Designing an antibody Fv against an Imm1 family immunity protein

The target is an Imm1 family immunity protein from Mesorhizobium: MSHPNFIVRAVIDDWHGNLLSDEEVLVPSIEVISDLVGLLNADDRTIVSLFGRNGSSLTIGGGGDRYIVFVSTPDENLWNLTSERSETEKNIVLKIGGQEGDFSTRQIIDRTLAMYAIRSFFTDGTLQPADRWEKQT

The starting Fv, numbered sequentially along each chain, is: VH: QVQLVQSGAEVKKPGASVKVSCKASGYYFEDSSMHWVRQAPGQRLEWMGDIDIFNDSTGYNQKFKGRVTITRDTSASTAYMELSSLRSEDTAVYYCARLFLYVLASWGQGTLVTVSS VL: DIVMTQSPLSLPVTPGEPASISCRSRQSLLDIQGNSRLAWYLQKPGQSPQLLIYKASKRFSGVPDRFSGSGSGTDFTLKISRVEAEDVGVYYCFQYLEDPLTFGGGTKLEIK

The two are predicted to dock like this:
């Protein structure tokens, strides 16, 4: 295979009370990934996991045009996508992976930035825009 | 909610061209593809082709080879289908439809194109 | 092209009675995950098609539960448990496994 896309598997959660029922798409198109992100509602559909060829993964969680985006690399490092939001220190509560979490406003990503990052990761696993990705220590 | 609103009915003579528009709302237009399907009177639905909105890549049913051109204007959230060298058998209702999870889930209201001498 | 064949061509039904529509594809519609890429549409008189079922058996959002789909691979069935007057129209099966995308010939459901 010459120049296949980097993402080979996508998974979205589907909660029925305490019961998790994941939905999986193998070798998804970018359009299907966009559709899965569109299903996120921060309630019973809270997380989409995108798995790359090298064992990296990109995770997008939330809904309603408020998302958290991070990448896990094979060396067990985490990279968070950040926004240019104001310096207010007011946290935002989002349900991610079926559990509520507190997130800084800099971690809250709109759909446009989220999809831009997802398209880069889908193509070749790059983290774009480069100046928006911060390694978690 | 997703809406696809098409341009109005057209009457054309054989040999002319027609361009039908499809304005989309309620979803991220540039992240999806748009498909065109027609239905001649009393006939089955017939897929004509598609366009990937993001990269402007098109695919066409070979049945229409060289006569169909699908385009888009991302800033206007609008897709277009142009059919050239019209014949009387091109009289049909033309639909745009949006792909969702691989299936055509949302459809425009249809545009009647009548080709008569 | 994947040829899609429907039967019957016309289906008169008494209101409240069940209806069953068959669709066969010349080739398997199974994707790499084992899902059948088969959809069912209803086109009511004077309207655009509306999606009822996808993946052979999954109801689209807002579709009443009296509609159900079954089958896999090449042989598919749409069932209406209790036909209502608003169900009148032409039903099409549709394959979305490969280009060109193709529809069945249609089944016209009519109230007796």
């Amino acid at each position: 295979m010459s120049h296949p896309n980097f993402i080979v598997r996508a998974v979205i959660d589907d909660w029925h009370g305490n019961l998790l029922s994941d939905e999986e798409v193998l070798v998804p198109s970018i359009e299907v990934i966009s559709d899965l992100v569109g299903l996120l509602n921060a309630d019973d559909r809270t997380i989409v996991s995108l798995f790359g060829r090298n064992g990296s993964s990109l995770t997008i969680g939330g809904g309603g045009d408020r998302y958290i985006v991070f990448v896990s690399t094979p060396d067990e490092n985490l990279w968070n996508l950040t926004s240019e939001r104001s310096e207010t220190e007011k946290n935002i509560v989002l349900k991610i992976g079926g559990q509520e979490g507190d997130f800084s406003t800099r971690q809250i990503i709109d759909r446009t930035l989220a999809m831009y990052a997802i398209r880069s990761f889908f193509t070749d696993g790059t983290l774009q825009p480069a100046d928006r990705w911060e390694k978690q220590t | 909610q997703v809406q696809l609103v098409q341009s109005g009915a057209e009457v054309k003579k054989p040999g002319a061209s027609v361009k039908v528009s499809c304005k989309a709302s309620g979803y991220y237009f540039e992240d999806s593809s748009m498909h065109w399907v027609r239905q001649a009177p009393g006939q089955r639905l017939e897929w004509m082709g598609d366009i990937d909105i993001f990269n402007d890549s098109t695919g066409y049913n070979q049945k229409f080879k060289g006569r169909v051109t699908i385009t888009r204007d991302t800033s206007a959230s609008t897709a277009y289908m142009e059919l050239s060298s019209l014949r009387s058998e091109d009289t049909a209702v033309y639909y745009c439809a949006r792909l969702f999870l691989y299936v055509l889930a949302s459809w425009g209201q249809g545009t009647l194109v009548t080709v008569s001498s | 092209d994947i040829v899609m064949t429907q039967s019957p061509l016309s289906l008169p039904v008494t209101p409240g009675e069940p209806a069953s529509i068959s669709c066969r594809s010349r080739q398997s519609l199974l994707d790499i995950q084992g899902n059948s890429r088969l959809a069912w549409y209803l086109q009511k008189p004077g309207q655009s098609p509306q999606l009822l079922i996808y993946k052979a058996s999954k109801r689209f959002s807002g579709v009443p539960d009296r509609f159900s789909g079954s089958g896999s691979g090449t042989d598919f069935t749409l069932k209406i448990s209790r036909v209502e007057a608003e169900d009148v129209g032409v039903y099409y099966c549709f394959q979305y496994l490969e280009d060109p995308l193709t529809f069945g010939g249609g089944t016209k459901l009519e109230i007796k």

All structures are predicted, and each outcome comes from comparing modelled interfaces rather than from measurement.

The first mutant, VH D31H+F54Q+Y102M, scores far below the starting design, our initial reference. In the reference, VH D31 forms salt bridges with target R111 and R119, VH F54 rests against R119, and VH Y102 hydrogen-bonds to the backbone of target S29. The mutant cannot be placed reliably, so its contacts are unknown.

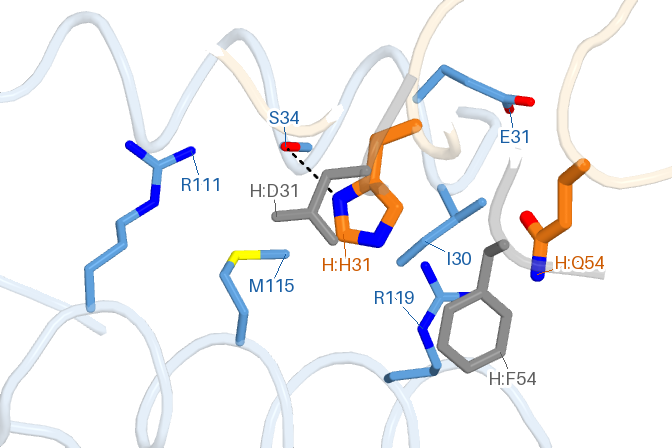
VH D31H and F54Q near target R111 and R119, with old side chains gray, new ones orange and target residues blue. Dashes in these pictures mark polar contacts in a single prediction; a bond that most other predictions lack is treated as absent in the text.

VH Y28S+S57E is computed to be favorable and becomes the reference. The small VH S28 only grazes target R111, where tyrosine packed, and VH position 57 makes no lasting contact either way. VH D31 loses its bridge to R111, but VH D52 no longer sits close to target E31, which may relieve repulsion between the two acids.

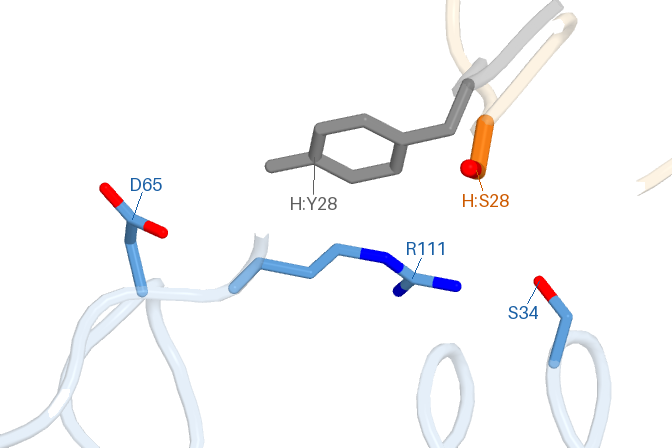
VH Y28S beside target S34, D65 and R111.

With VH S33T+N55R, predicted affinity increases, and both replacements are kept. VH T33 gives up serine's hydrogen bonds to target E31, while the long VH R55 reaches target N5 with a new one. VH E30 also gains a salt bridge to target R119, and VH D31 a backbone-to-backbone hydrogen bond with target E31. These gains plausibly outweigh the losses.

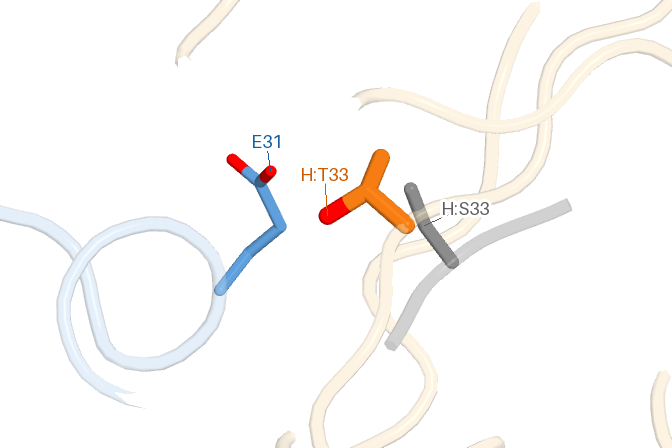
VH S33T beside target E31.

VH R55Y+Y102F scores far below the reference. VH Y55 lies against target H3 instead of bonding to N5, while VH F102 retains the contacts with target V25 and V32. The newly gained bonds of VH E30 and D31 disappear and VH D52 again approaches target E31, so the cost may lie partly beyond the replaced residues.

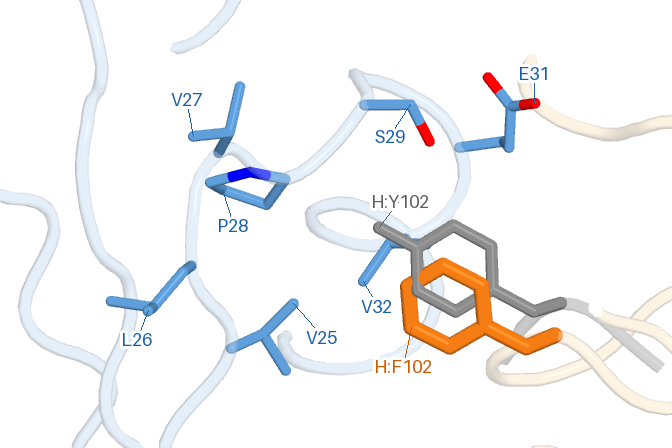
VH Y102F near target V25, S29 and V32.

For VH D31G + VL Q33Y, predicted affinity decreases sharply. Glycine removes the carboxylate that pairs with target R119, and tyrosine removes the amide that bonds to the backbone of target E24 and L26. Either loss could matter, but the modelled complex is too uncertain to tell.

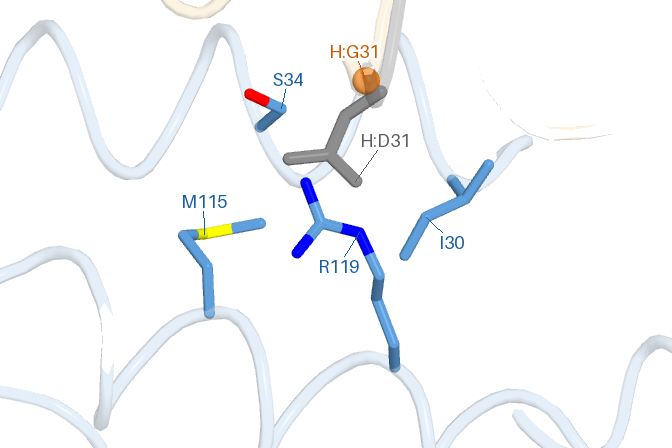
VH D31G among target I30, S34, M115 and R119.

VH S28W+L99R+Y102M is computed to be unfavorable. VH W28 meets target R111, VH R99 forms a salt bridge with target E31, and VH M102 holds target V32 but not V25. The binder shifts, losing the VH E30 bridge and the VH D31 backbone bond. A new charge pair evidently does not guarantee a better interface.

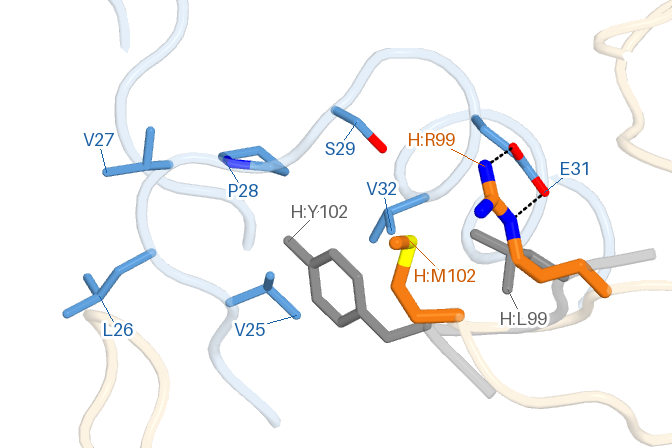
VH Y102M and L99R near target V25, E31 and V32.

VH L101F+Y102I scores below the reference. VH L101 had bonded through its backbone to target E31 and D35 and nestled against D35 and L36, whereas VH F101 only brushes target V32. VH I102 makes little contact, and VH F100 lets go of target D35 and L39. Together, the replacements seem to unseat CDR-H3 from this helix.

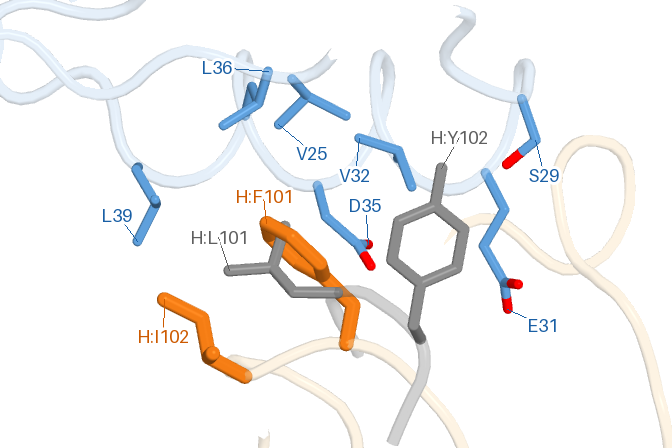
VH L101F and Y102I along target V32, D35, L36 and L39.

The single replacement VH D31N is computed to be strongly unfavorable. Asparagine is about the size of aspartate but neutral, so the salt bridge to target R119 becomes a hydrogen bond. Neighboring VH E30 loses its own bridge, and VH F54 leaves target I30. This suggests that the negative charge helps hold the whole patch together.

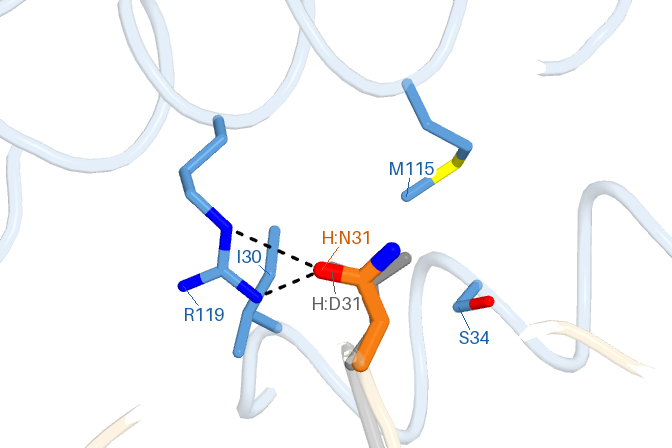
VH D31N beside target M115 and R119.

Predicted affinity decreases steeply with VH E30Q+D31K. Both acids had paired with target R119; now one is neutral and the other positive. No dependable placement emerges, so repulsion between lysine and arginine is only a plausible explanation.

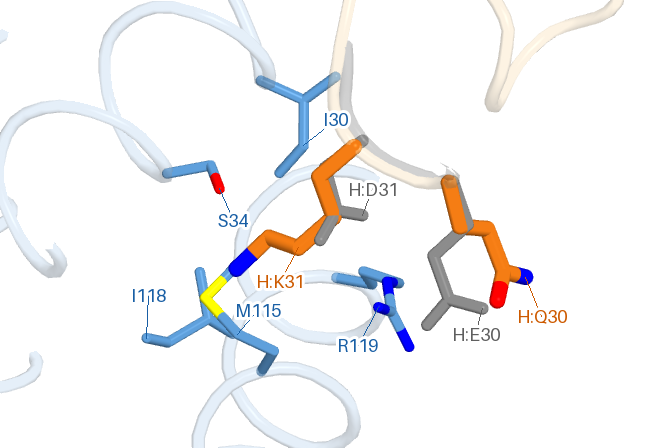
VH D31K and E30Q, overlaid on the reference pose, near target M115 and R119.

VH S28G scores far below the reference. Serine only skims target S34, R111 and R119, and glycine skims R111, so direct contacts explain little. However, the VH E30 bridge and VH D31 backbone bond vanish, and VH D52 nears target E31. Glycine's flexibility may disturb the shape of CDR-H1.

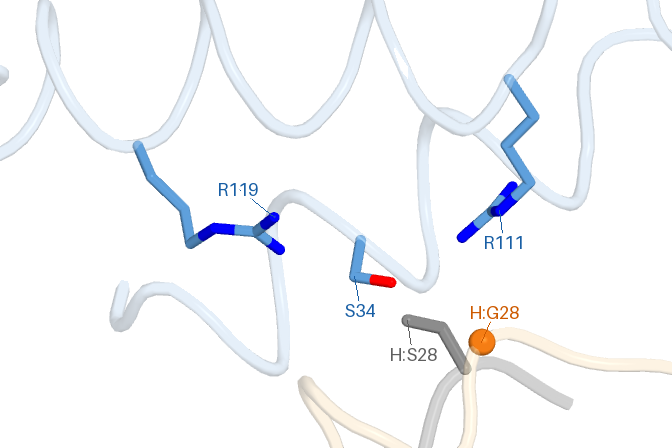
VH S28G near target S34, R111 and R119.

VH S28Y+R55T+L101F is computed to be highly unfavorable. It restores the starting tyrosine, removes the arginine that bonds to target N5, and enlarges the side chain facing target D35 and L36. The binder's position is uncertain, and no single replacement can be blamed.

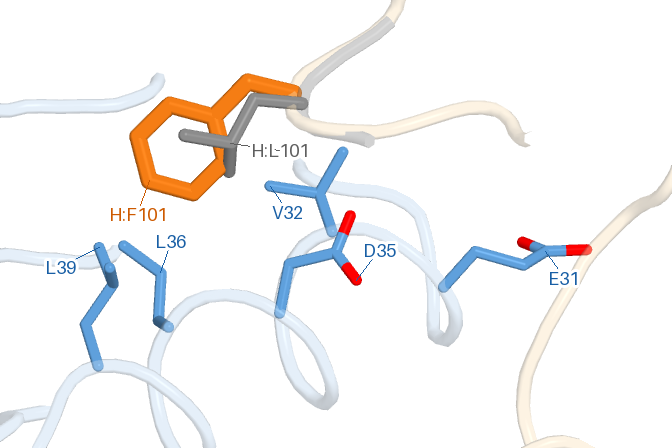
VH L101F facing target D35, L36 and L39.

With VH L99A, predicted affinity increases, giving a new reference. Alanine still touches target E31, which now also meets VH T33 and accepts a hydrogen bond from the backbone of VH Y102. VL K58 gains a salt bridge to target E23. The smaller side chain probably lets the loops close around target E31.

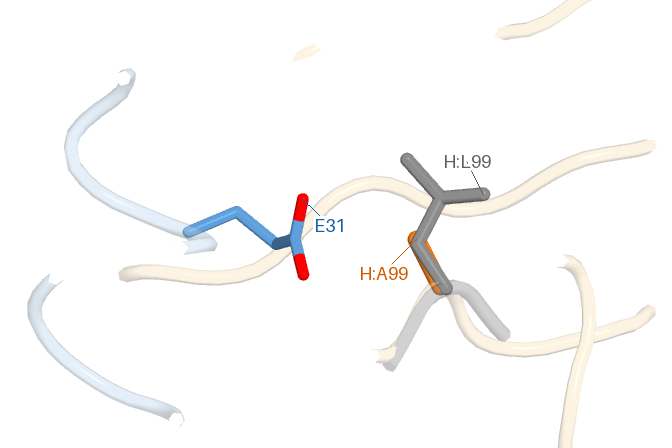
VH L99A beside target E31.

VH D31E+R55K scores far below this reference. Both charges are conserved, and the glutamate still pairs with target R119, but lysine scarcely reaches target N5. Packing is lost between VH E30 and target R119, VH T33 and target E31, and VH F54 and target F122. Side-chain length and shape appear to matter alongside charge.

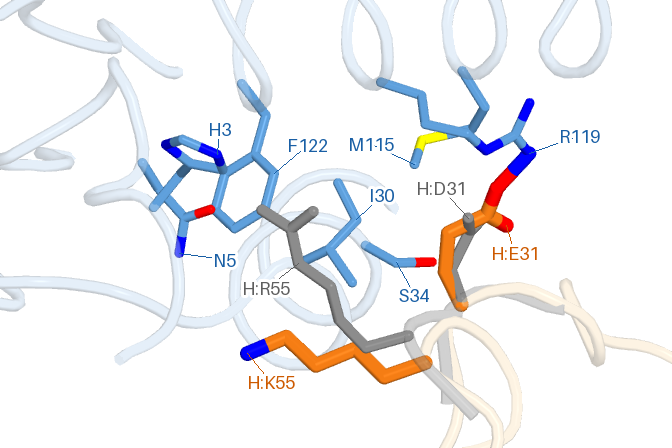
VH D31E and R55K near target N5, I30, R119 and F122.

VH F100W+L101F+Y102E is computed to be favorable and is carried forward. VH F101 keeps the backbone bonds to target E31 and D35 and extends its packing from D35 and L36 to V32 and L39, a largely nonpolar surface suited to a phenyl ring. VH W100 stays on target D35 and VH E102 on E31 and V32, although hydrogen bonds to target S29 and N5 are lost. VH L101F also appeared in two lower-scoring mutants, so its fit probably depends on its neighbors.

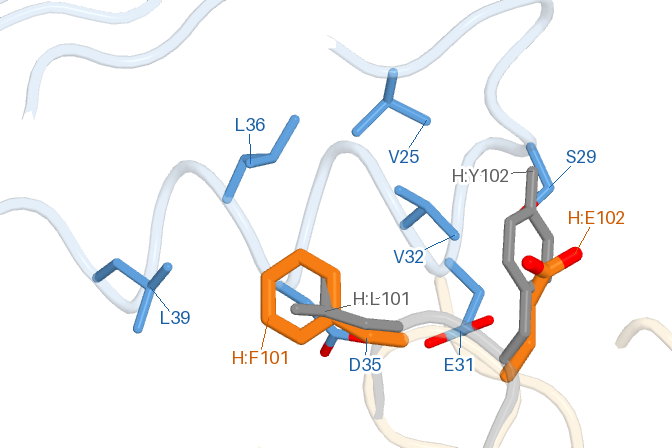
VH L101F and Y102E along target E31, V32, D35, L36 and L39.

Predicted affinity decreases with VH A99G+F101Y. Tyrosine adds a hydrogen bond to target E23 but loses V32, and glycine gives up most of alanine's contact with target E31. The extra bond apparently cannot repay the lost packing or a looser loop.

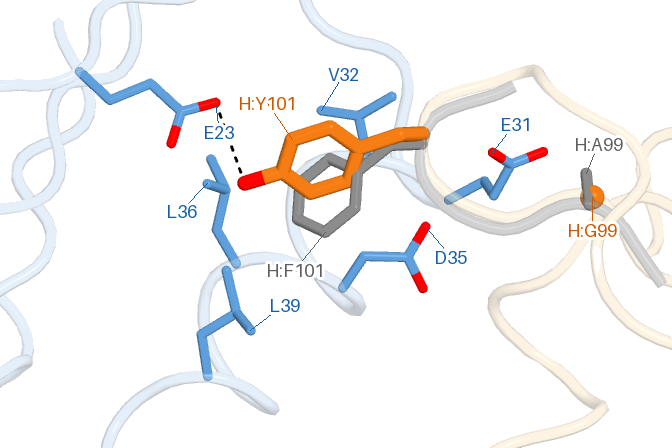
VH F101Y and A99G near target E23, E31 and V32.

VH T33R+W100F+F101D scores far below the reference. A bulky arginine replaces the threonine against target E31, and an acid replaces the ring beside target D35 and L36, while VH position 100 reverts to phenylalanine. Crowding and repulsion are reasonable guesses, but there is no trustworthy geometry to check them against.

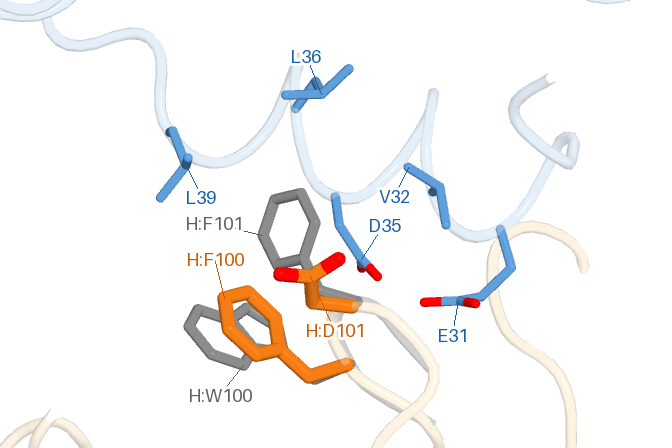
VH F101D and W100F, overlaid on the reference pose, near target D35, L36 and L39.

VH T33N is computed to be strongly unfavorable. Asparagine still touches target E31 and adds a backbone hydrogen bond to it, yet VH A99 parts from that residue, VH D31 trades target I30 for S34, and VH R55 leaves target F122. The local gain seems to cost the surrounding fit.

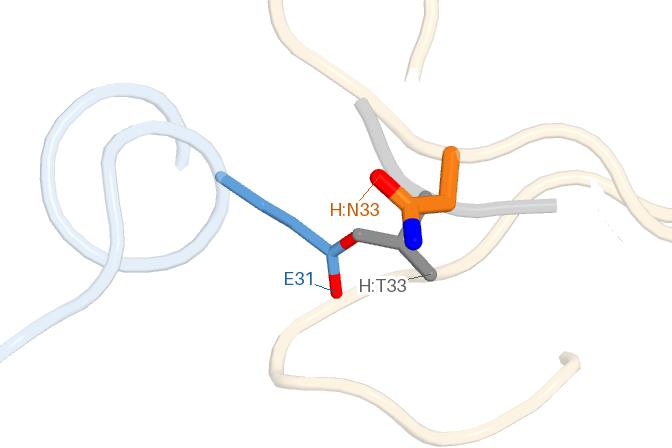
VH T33N beside target E31.

The best design carries VH Y28S+S33T+N55R+S57E+L99A+F100W+L101F+Y102E with VL unchanged, has a confidently predicted interface, and scores far above the start: VH: QVQLVQSGAEVKKPGASVKVSCKASGYSFEDSTMHWVRQAPGQRLEWMGDIDIFRDETGYNQKFKGRVTITRDTSASTAYMELSSLRSEDTAVYYCARAWFEVLASWGQGTLVTVSS VL: DIVMTQSPLSLPVTPGEPASISCRSRQSLLDIQGNSRLAWYLQKPGQSPQLLIYKASKRFSGVPDRFSGSGSGTDFTLKISRVEAEDVGVYYCFQYLEDPLTFGGGTKLEIK

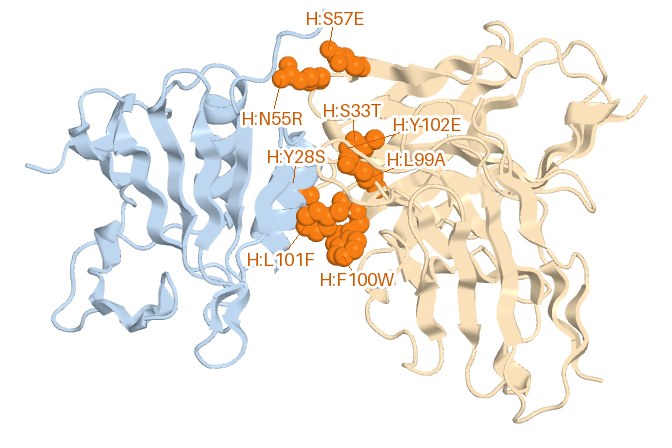
The final complex, with the target pale blue, the binder pale orange and side chains that differ from the start as orange spheres.

The predictions favor acids at VH 30 and 31 facing target R119, with VH F54 covering target I30, R119 and F122. Aspartate is preferred at VH 31: every mutant that replaces it scores far lower, though only asparagine is tested alone. Nearby, they favor serine over glycine at VH 28, and every mutant that gives up VH R55 also scores lower, always alongside other replacements.

Around target E31, the predictions favor compact side chains, threonine at VH 33 and alanine at VH 99, which seem to leave room for backbone hydrogen bonds from CDR-H3. Along the same helix, VH R98 pairs with target D35, and VH W100, F101 and E102 are favored as a set, with the phenyl ring across target V32, L36 and L39. VL Q33 bonds to the backbone of target E24 and L26, and VL K55 pairs with target E23. The models argue against neutral or positive residues at VH 31, glycine at the loop positions tried, and new polar contacts bought at the expense of the surrounding fit.